A binder for this site on an Actinomycetota peptidase S24/S26A/S26B/S26C domain-containing protein faces mixed chemistry. Nonpolar side chains lie among charged groups and exposed backbone, and covering the former risks cutting the latter off from water without offering new partners.

Target sequence: MLRSKLIKTVLQELLALALRKRKIFRVGGNSMIPVLQPDDIIFVRPDTHCSENDIVAIRHPHKKTILIKYVKAVTDDNFVELRSPKGTDSRQFGKSPMKHLVGVATFNYSQKKILTNASQAN

Starting nanobody (VHH) sequence: QLQLVESGGGLVQAGGSLRLSCTASGSTGSAGWFRQGPGKEREFVAVIGWDGRRTYYVDSVKGRFTISRDNAKNTLYLQMNSLKSEDTAVYYCAATDALNPNNTYWGKGTRVTVSS

Modelled complex:
């Protein structure tokens, strides 16, 4: 039963990619270990909003790079605070404007792992 | 809740070896080792994918440390060879839940002291 739900979700993610409803990113750093490994391929659903505990792709405020991090919080002034699995936090990167959001990570293709909470799965 | 228990730490002379173990109470996804030296932040050491095929190491341990896993025993290993004084730290096991990627679980740590 759980295998069939996983297979169905994998097929849905591949279809979404084929329909251009997903962007592909390669993980470049180690800050999301153990959740994401370097060189993992992940699917990101483009989005203009995110929620606490989402994994997001978001433009770095000061470099021409994409950050892949957990959302720690969304502030009232429409900024995103970021964290890693070990609990650090936006102090290395500062708060990021929501407008820099690329999207919400949905699937780790390399690990065959769903990255969304159950309530956010499509 | 997934529980992780480290073992195998101890006192060892420089150039020596230790093998750390981490036993999980259930199935895990990606799993790895972190360490925290005196006065330092916790740092990544090694990670292994759920099927044991992909591994990554911090540069300072490449060639000396080997991560492995035995999924039948829900156990993660770190073989540490050619130990140096800078390897002195508390070593933490970390793993994801097999079903929920937002759940990273941590062990309480095992102490490794490398004497010169």
């Amino acid at each position: 039963m759980l295998r069939s739900k996983l297979i169905k979700t994998v097929l849905q993610e591949l279809l979404a990619l084929a329909l251009r409803k997903r962007k592909i990113f390669r993980v470049g750093g180690n800050s999301m270990i153990p959740v994401l490994q370097p060189d993992d391929i992940i699917f990101v659903r483009p989005d203009t909003h995110c929620s606490e505990n989402d994994i997001v792709a978001i433009r770095h405020p000061h470099k021409k790079t994409i950050l892949i991090k957990y959302v720690k919080a969304v502030t009232d002034d429409n900024f995103v605070e970021l964290r890693s699995p070990k609990g650090t936090d936006s102090r290395q990167f500062g708060k990021s404007p929501m407008k820099h959001l690329v999207g919400v990570a949905t699937f780790n293709y390399s690990q065959k792992k769903i990255l969304t909470n159950a309530s956010q799965a499509n | 809740q997934l529980q992780l228990v480290e073992s195998g730490g101890g006192l060892v002379q420089a150039g020596g070896s230790l093998r750390l173990s981490c036993t999980a109470s259930g199935s895990t996804g990606s799993a790895g080792w972190f360490r925290q030296g005196p006065g330092k932040e916790r740092e990544f050491v090694a990670v292994i994918g759920w099927d044991g095929r992909r591994t990554y190491y911090v540069d300072s341990v490449k060639g000396r440390f080997t991560i492995s896993r035995d999924n039948a025993k829900n156990t993660l290993y770190l073989q540490m060879n050619s130990l140096k004084s800078e390897d002195t730290a508390v070593y933490y096991c970390a793993a994801t839940d097999a079903l929920n990627p937002n759940n990273t679980y941590w062990g309480k740590g095992t102490r490794v002291t490398v004497s010169s």

Residues are numbered sequentially along each chain, not by an antibody scheme. Structures and outcomes are computed rather than measured, reflecting how a predictive model judges each variant's interface.

At the start, binder residues S30, V47, A94, T96 and T104 surround target P34, while binder F34 and F44 rest on target I33. Each round changes the binder's best design so far and is compared with it. Changes carry forward only where stated.

## Round 1

What happens when W50S and A98Q enter the starting design?

Predicted affinity is lower. W50 originally lies against target Q111 and hydrogen-bonds to its backbone, while the A98 backbone bonds to target K113. The variant cannot be placed reliably, so the loss of tryptophan's broad surface is only one possible cause.

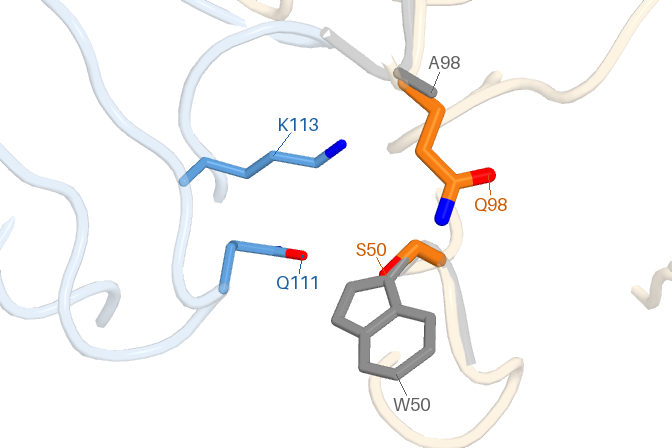
W50S and A98Q are overlaid on the earlier pose near target Q111 and K113, with old side chains gray, new ones orange and target residues blue. The close-ups each come from a single predicted structure, whose polar contacts are dashed; the text goes by what most predictions agree on, which may be fewer bonds.

## Round 2

How does the design respond to W50F with T96N?

The modelled interaction gets weaker. Phenylalanine lacks the ring NH that tryptophan can offer target Q111, and asparagine removes threonine's methyl group beside target P34 and V35. Either could matter, but no dependable pose emerges.

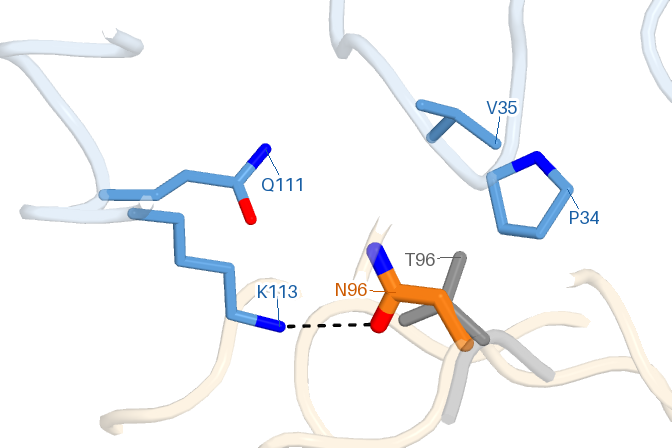
T96N is shown with target P34, V35, Q111 and K113.

## Round 3

What follows from pairing W50F with N102P?

Predicted affinity is much higher, and both changes are kept. F50 has no consistent target partner. Position 102 trades a hydrogen bond to target N117 for packing against target L115 and A118 and a backbone hydrogen bond to target Y70. Nearby, binder D97, P101 and N103 gain contacts. Proline may hold this loop in a suitable shape, although its effect is not isolated.

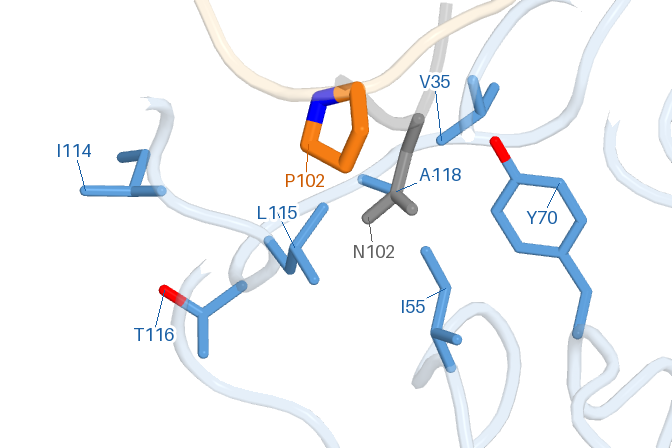
N102P appears among target Y70, L115 and A118.

## Round 4

Which way do N103Q and T104M move the prediction?

The modelled interaction becomes much weaker. N103 hydrogen-bonds to target S119, including its backbone, whereas the longer glutamine finds no lasting contact. M104 still meets target P34 and P85 and adds V35, but binder W106 loses its hold on target P85. Extra length at either position may disturb the fit.

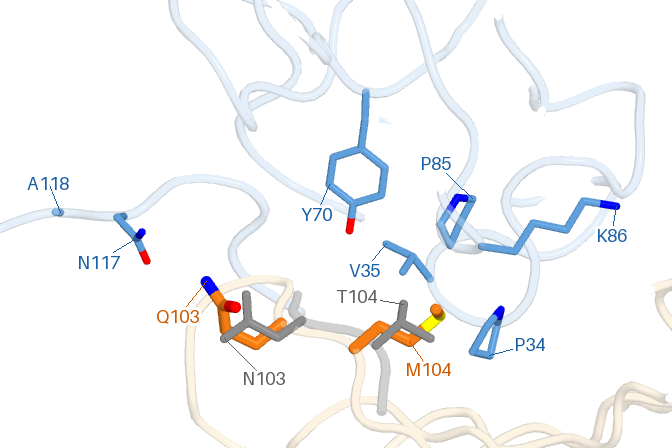
N103Q and T104M are shown near target P34, V35, P85 and A118.

## Round 5

What is the effect of S30G together with G49S?

Predicted affinity is far lower. S30 sits against target P34 and hydrogen-bonds to its backbone and to target Q37, while G49 only grazes Q37. Removing the hydroxyl at 30 plausibly costs those bonds, but the variant's placement is too uncertain to tell.

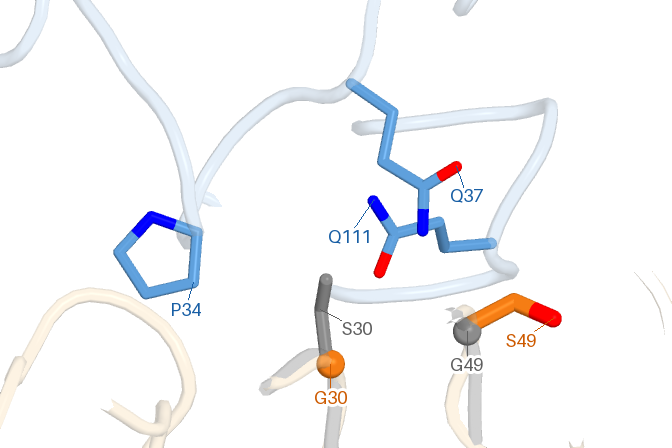
S30G and G49S are overlaid on the earlier pose beside target P34, Q37 and Q111.

## Round 6

How do G49R and T104V fare?

The modelled interaction gets stronger, and both changes carry forward. Arginine reaches target Q111, which glycine does not. Valine retains threonine's contacts with target P34 and P85, replacing a hydroxyl with a methyl group that should suit those nonpolar rings. Either change may supply the gain, which comes despite lost contacts at binder D97, P102 and N103.

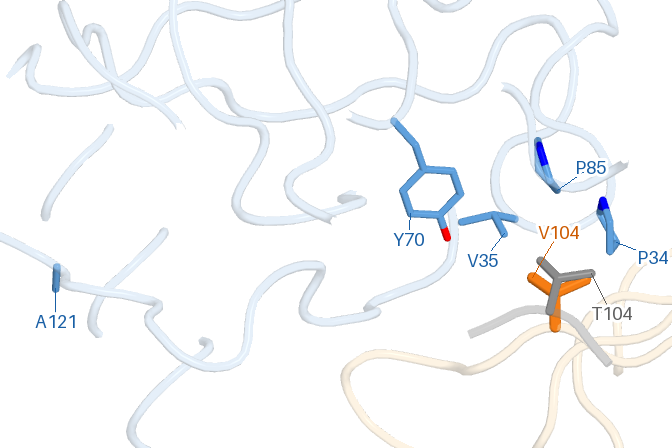
T104V is shown with target P34, V35 and P85.

## Round 7

What comes of combining R49S and A98P?

The pair gives much lower predicted affinity. Serine gives up arginine's contact with target Q111 and merely brushes target Q37. At 98, the backbone hydrogen bond to target K113 disappears, consistent with proline having no backbone NH to donate. Both losses may contribute.

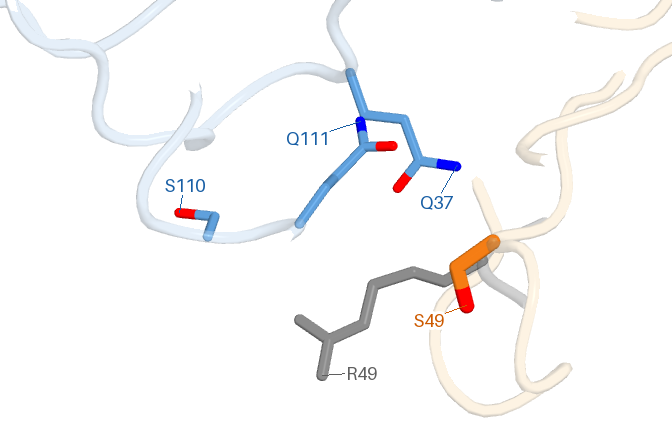
R49S appears beside target Q37, S110 and Q111.

## Round 8

Where do I48Q and T96M take the design?

The modelled interaction is far weaker, with no trustworthy pose. I48 scarcely reaches target Q37, but T96 rests directly on target P34 and V35. Methionine might crowd that patch, or glutamine might unsettle the nanobody's own packing.

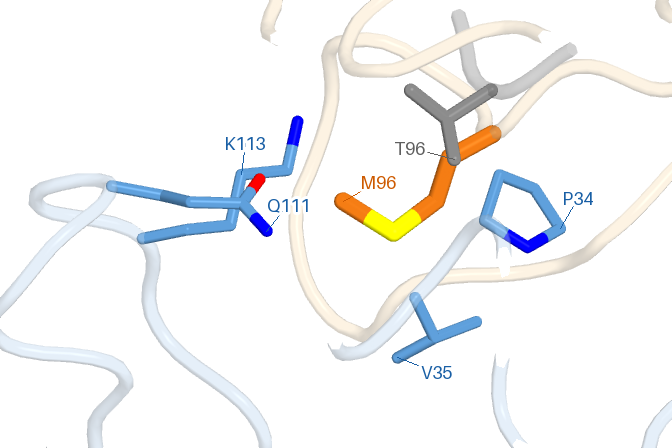
T96M is drawn with target P34, V35, Q111 and K113.

## Round 9

What do A95I and P101H do together?

They lower predicted affinity. P101 lies along target L115, T116 and N117; histidine instead meets target K113 and forms a backbone-to-backbone bond with target I114. I95 loses alanine's faint contact with target P34. The binder's S30 bond to P34 also goes, suggesting that the new contacts come at the expense of existing ones.

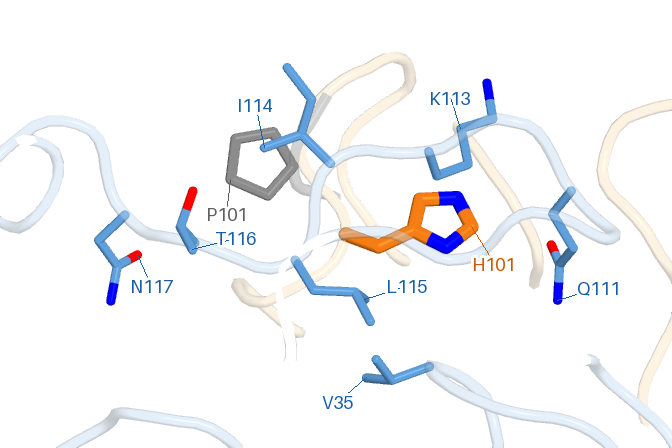
P101H is shown along target K113, I114, L115, T116 and N117.

## Round 10

How does T96R perform alone?

The modelled interaction gets much weaker. Arginine bonds to the backbone of target V35 and touches target K113, but abandons threonine's packing on P34 and V35. Binder S30, A94 and V104 each lose a contact with target P34 or P85, although R49 gains a salt bridge to target D40. A long, charged side chain seems to disrupt this compact cluster.

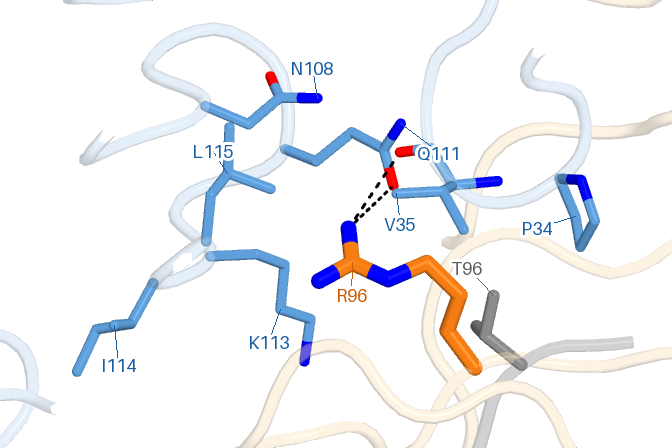
T96R appears with target P34, V35 and K113.

## Round 11

What does the single change S30I bring?

Predicted affinity is much lower, and the variant has no reliable placement. Isoleucine is bulkier than serine and has no hydroxyl to offer target Q37 or the backbone of target P34. The position probably needs small size, hydrogen bonding or both.

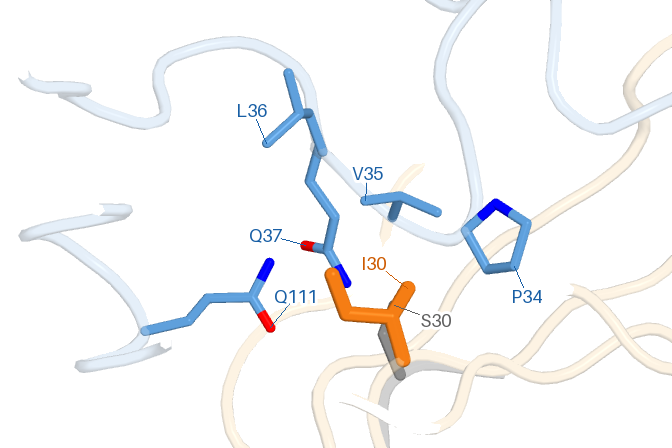
S30I is overlaid on the earlier pose near target P34, V35 and Q37.

## Round 12

What happens when F50E introduces a negative charge?

Predicted affinity is higher, and the change joins the best design so far. Where phenylalanine has no steady partner, glutamate forms a salt bridge with target K113. Its binder neighbor R49 also gains one with target D40. These adjacent, complementary charge pairs probably explain the improvement.

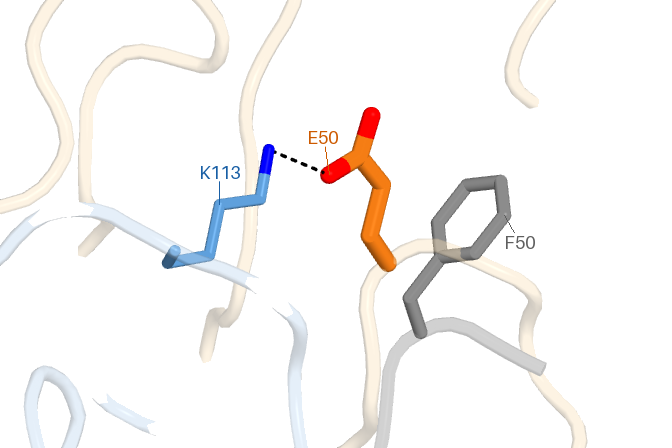
F50E is shown with target K113.

## Round 13

How does the interface respond to P102Y and V104R?

The modelled interaction becomes far weaker. Y102 keeps the backbone bond to target Y70 and adds a bond to target I114. R104 gains bonds to the backbone of target I33 and K86 but leaves V35. Meanwhile, binder N103 loses its bonds to target S119, and binder R42 exchanges target K86 for D89. The larger residues may displace better interactions than they create.

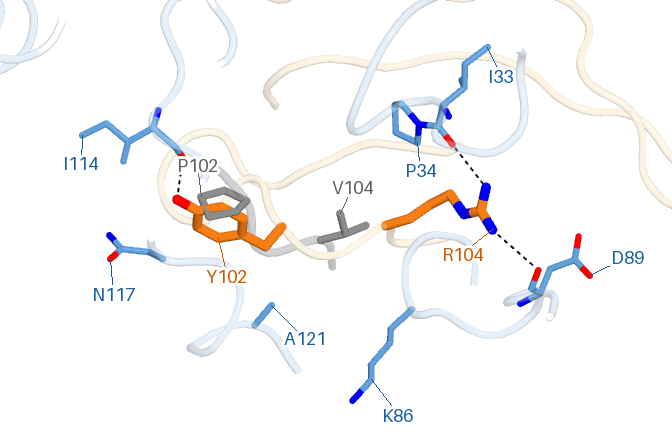
P102Y and V104R appear among target I33, P34, K86 and I114.

## Round 14

What results from R49N with Y105E?

Predicted affinity is much lower. R49 pairs with target D40, hydrogen-bonds to target Q37 and the S110 backbone, and lies against target Q111. Asparagine maintains none of this, and the binder shifts position. Neither residue at 105 makes a stable target contact, which points toward position 49 without excluding an effect of the added charge.

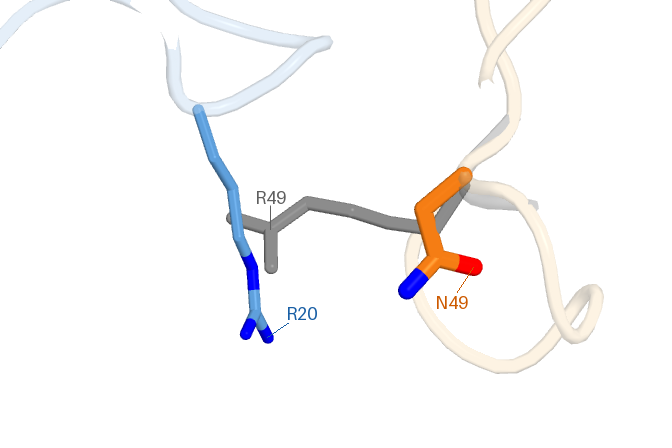
R49N is shown with target R20, with the earlier binder overlaid on the new pose.

## Round 15

Which way does the prediction go with S30T and R49D?

The modelled interaction is much weaker, and no convincing pose remains. Aspartate would put a negative charge where arginine pairs with target D40. Threonine keeps a hydroxyl but adds a methyl group beside target P34. Repulsion and crowding are both plausible.

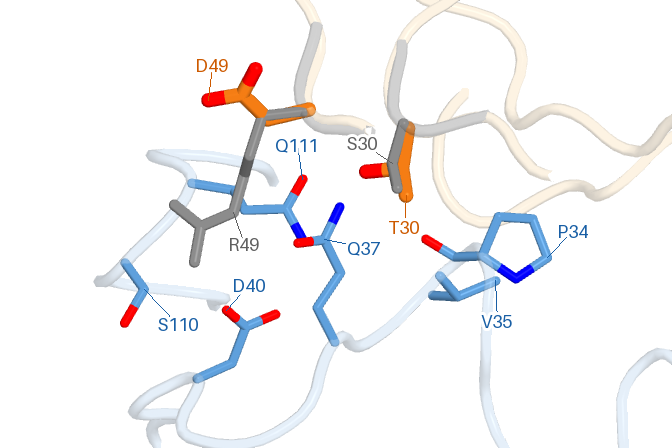
S30T and R49D are overlaid on the earlier pose near target P34, Q37 and D40.

## Round 16

How do S30Y and N103S affect the design?

They leave predicted affinity far lower. Tyrosine may be too large for serine's place beside target P34 and Q37, while serine at 103 may fall short of target S119. Without a reliable structure, neither idea can be checked.

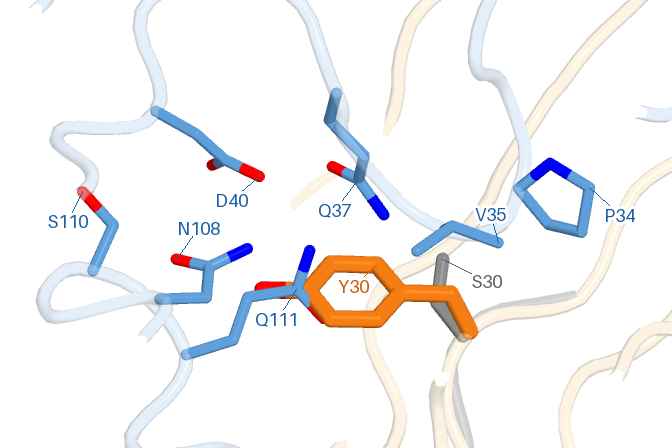
S30Y is overlaid on the earlier pose beside target P34, Q37 and Q111.

## Round 17

What happens when R49S accompanies P102L?

A much weaker modelled interaction results, with the binder's position uncertain. Serine cannot reproduce arginine's salt bridge to target D40. Leucine stays nonpolar but releases proline's backbone constraint near target L115 and A118. This pairing cannot reveal leucine's own effect.

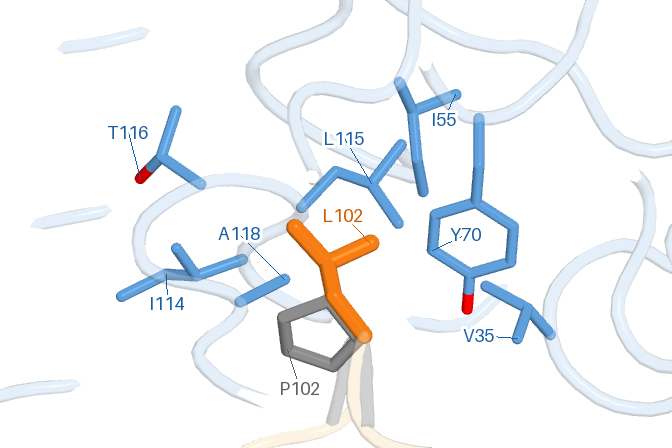
P102L is overlaid on the earlier pose among target Y70, L115 and A118.

## Round 18

What is the outcome of R49K with Y105F?

Predicted affinity is lower. Lysine retains the contact with target Q111 but loses those with D40, Q37 and S110. F105 newly touches target Q120, and binder R54 takes up target D40 and Q37. Positive charge alone may not replace arginine's branched array of hydrogen-bond donors, though the two changes are not separated.

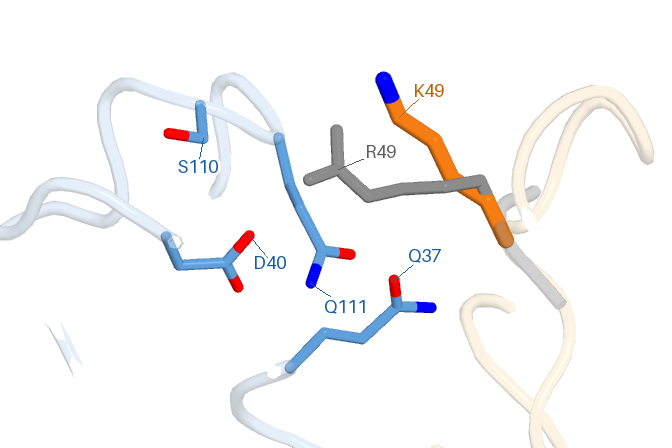
R49K appears with target Q37, D40, S110 and Q111.

## Round 19

What does R49S do by itself?

The modelled interaction gets much weaker, and the variant cannot be placed with confidence. Here the loss belongs to position 49 alone. Short, neutral serine presumably cannot span target Q37, D40, S110 and Q111 as arginine does.

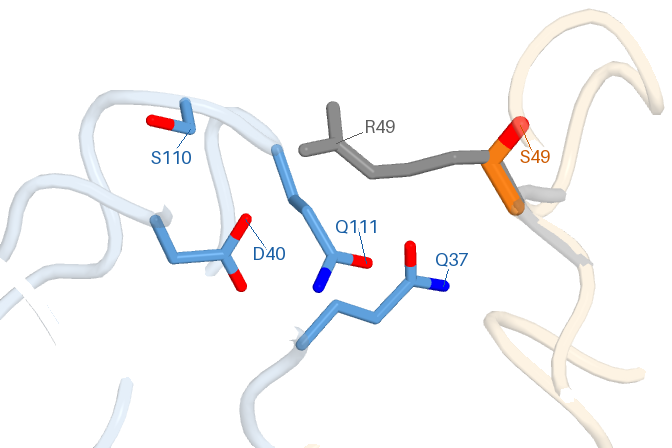
R49S is overlaid on the earlier pose with target Q37, D40, S110 and Q111.

## The resulting design

The best design overall comes from round 12 and carries G49R, W50E, N102P and T104V relative to the start. Its predicted affinity is much higher than the starting design's, and its interface is modelled with confidence.

Final sequence: QLQLVESGGGLVQAGGSLRLSCTASGSTGSAGWFRQGPGKEREFVAVIREDGRRTYYVDSVKGRFTISRDNAKNTLYLQMNSLKSEDTAVYYCAATDALNPPNVYWGKGTRVTVSS

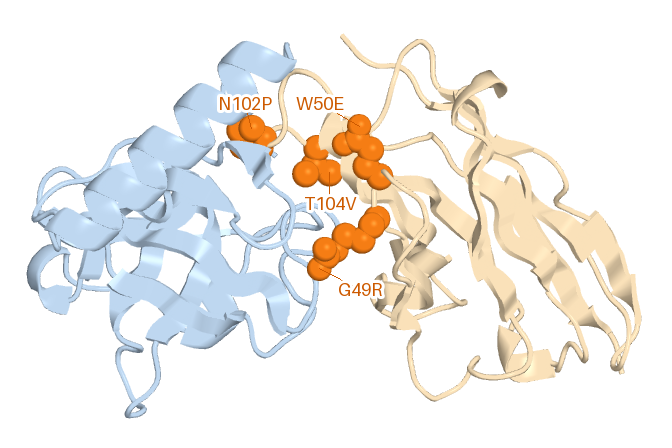
The whole final complex shows the target in pale blue and the binder in pale orange, with side chains that differ from the start as orange spheres.

## What this target wants

The predictions favor compact side chains around target P34 and V35: binder A94, T96 and V104, plus a small hydrogen-bonding serine at 30. Nonpolar binder residues F34, F44 and V47 cover target I33 and W106 meets target P85, though these four are never varied.

At the charged edge, they favor arginine at 49 facing target D40 and glutamate at 50 facing target K113, each supported by a single change. In the binder's long loop, they favor an available backbone NH at 98, proline at 102 against target L115 and A118, and asparagine at 103 for target S119, although that evidence comes from paired changes.

The predictions argue against bulk at 30, long side chains at 96 or 104, and replacing R49. New hydrogen bonds do not ensure higher predicted affinity when the surrounding contacts are lost in making them.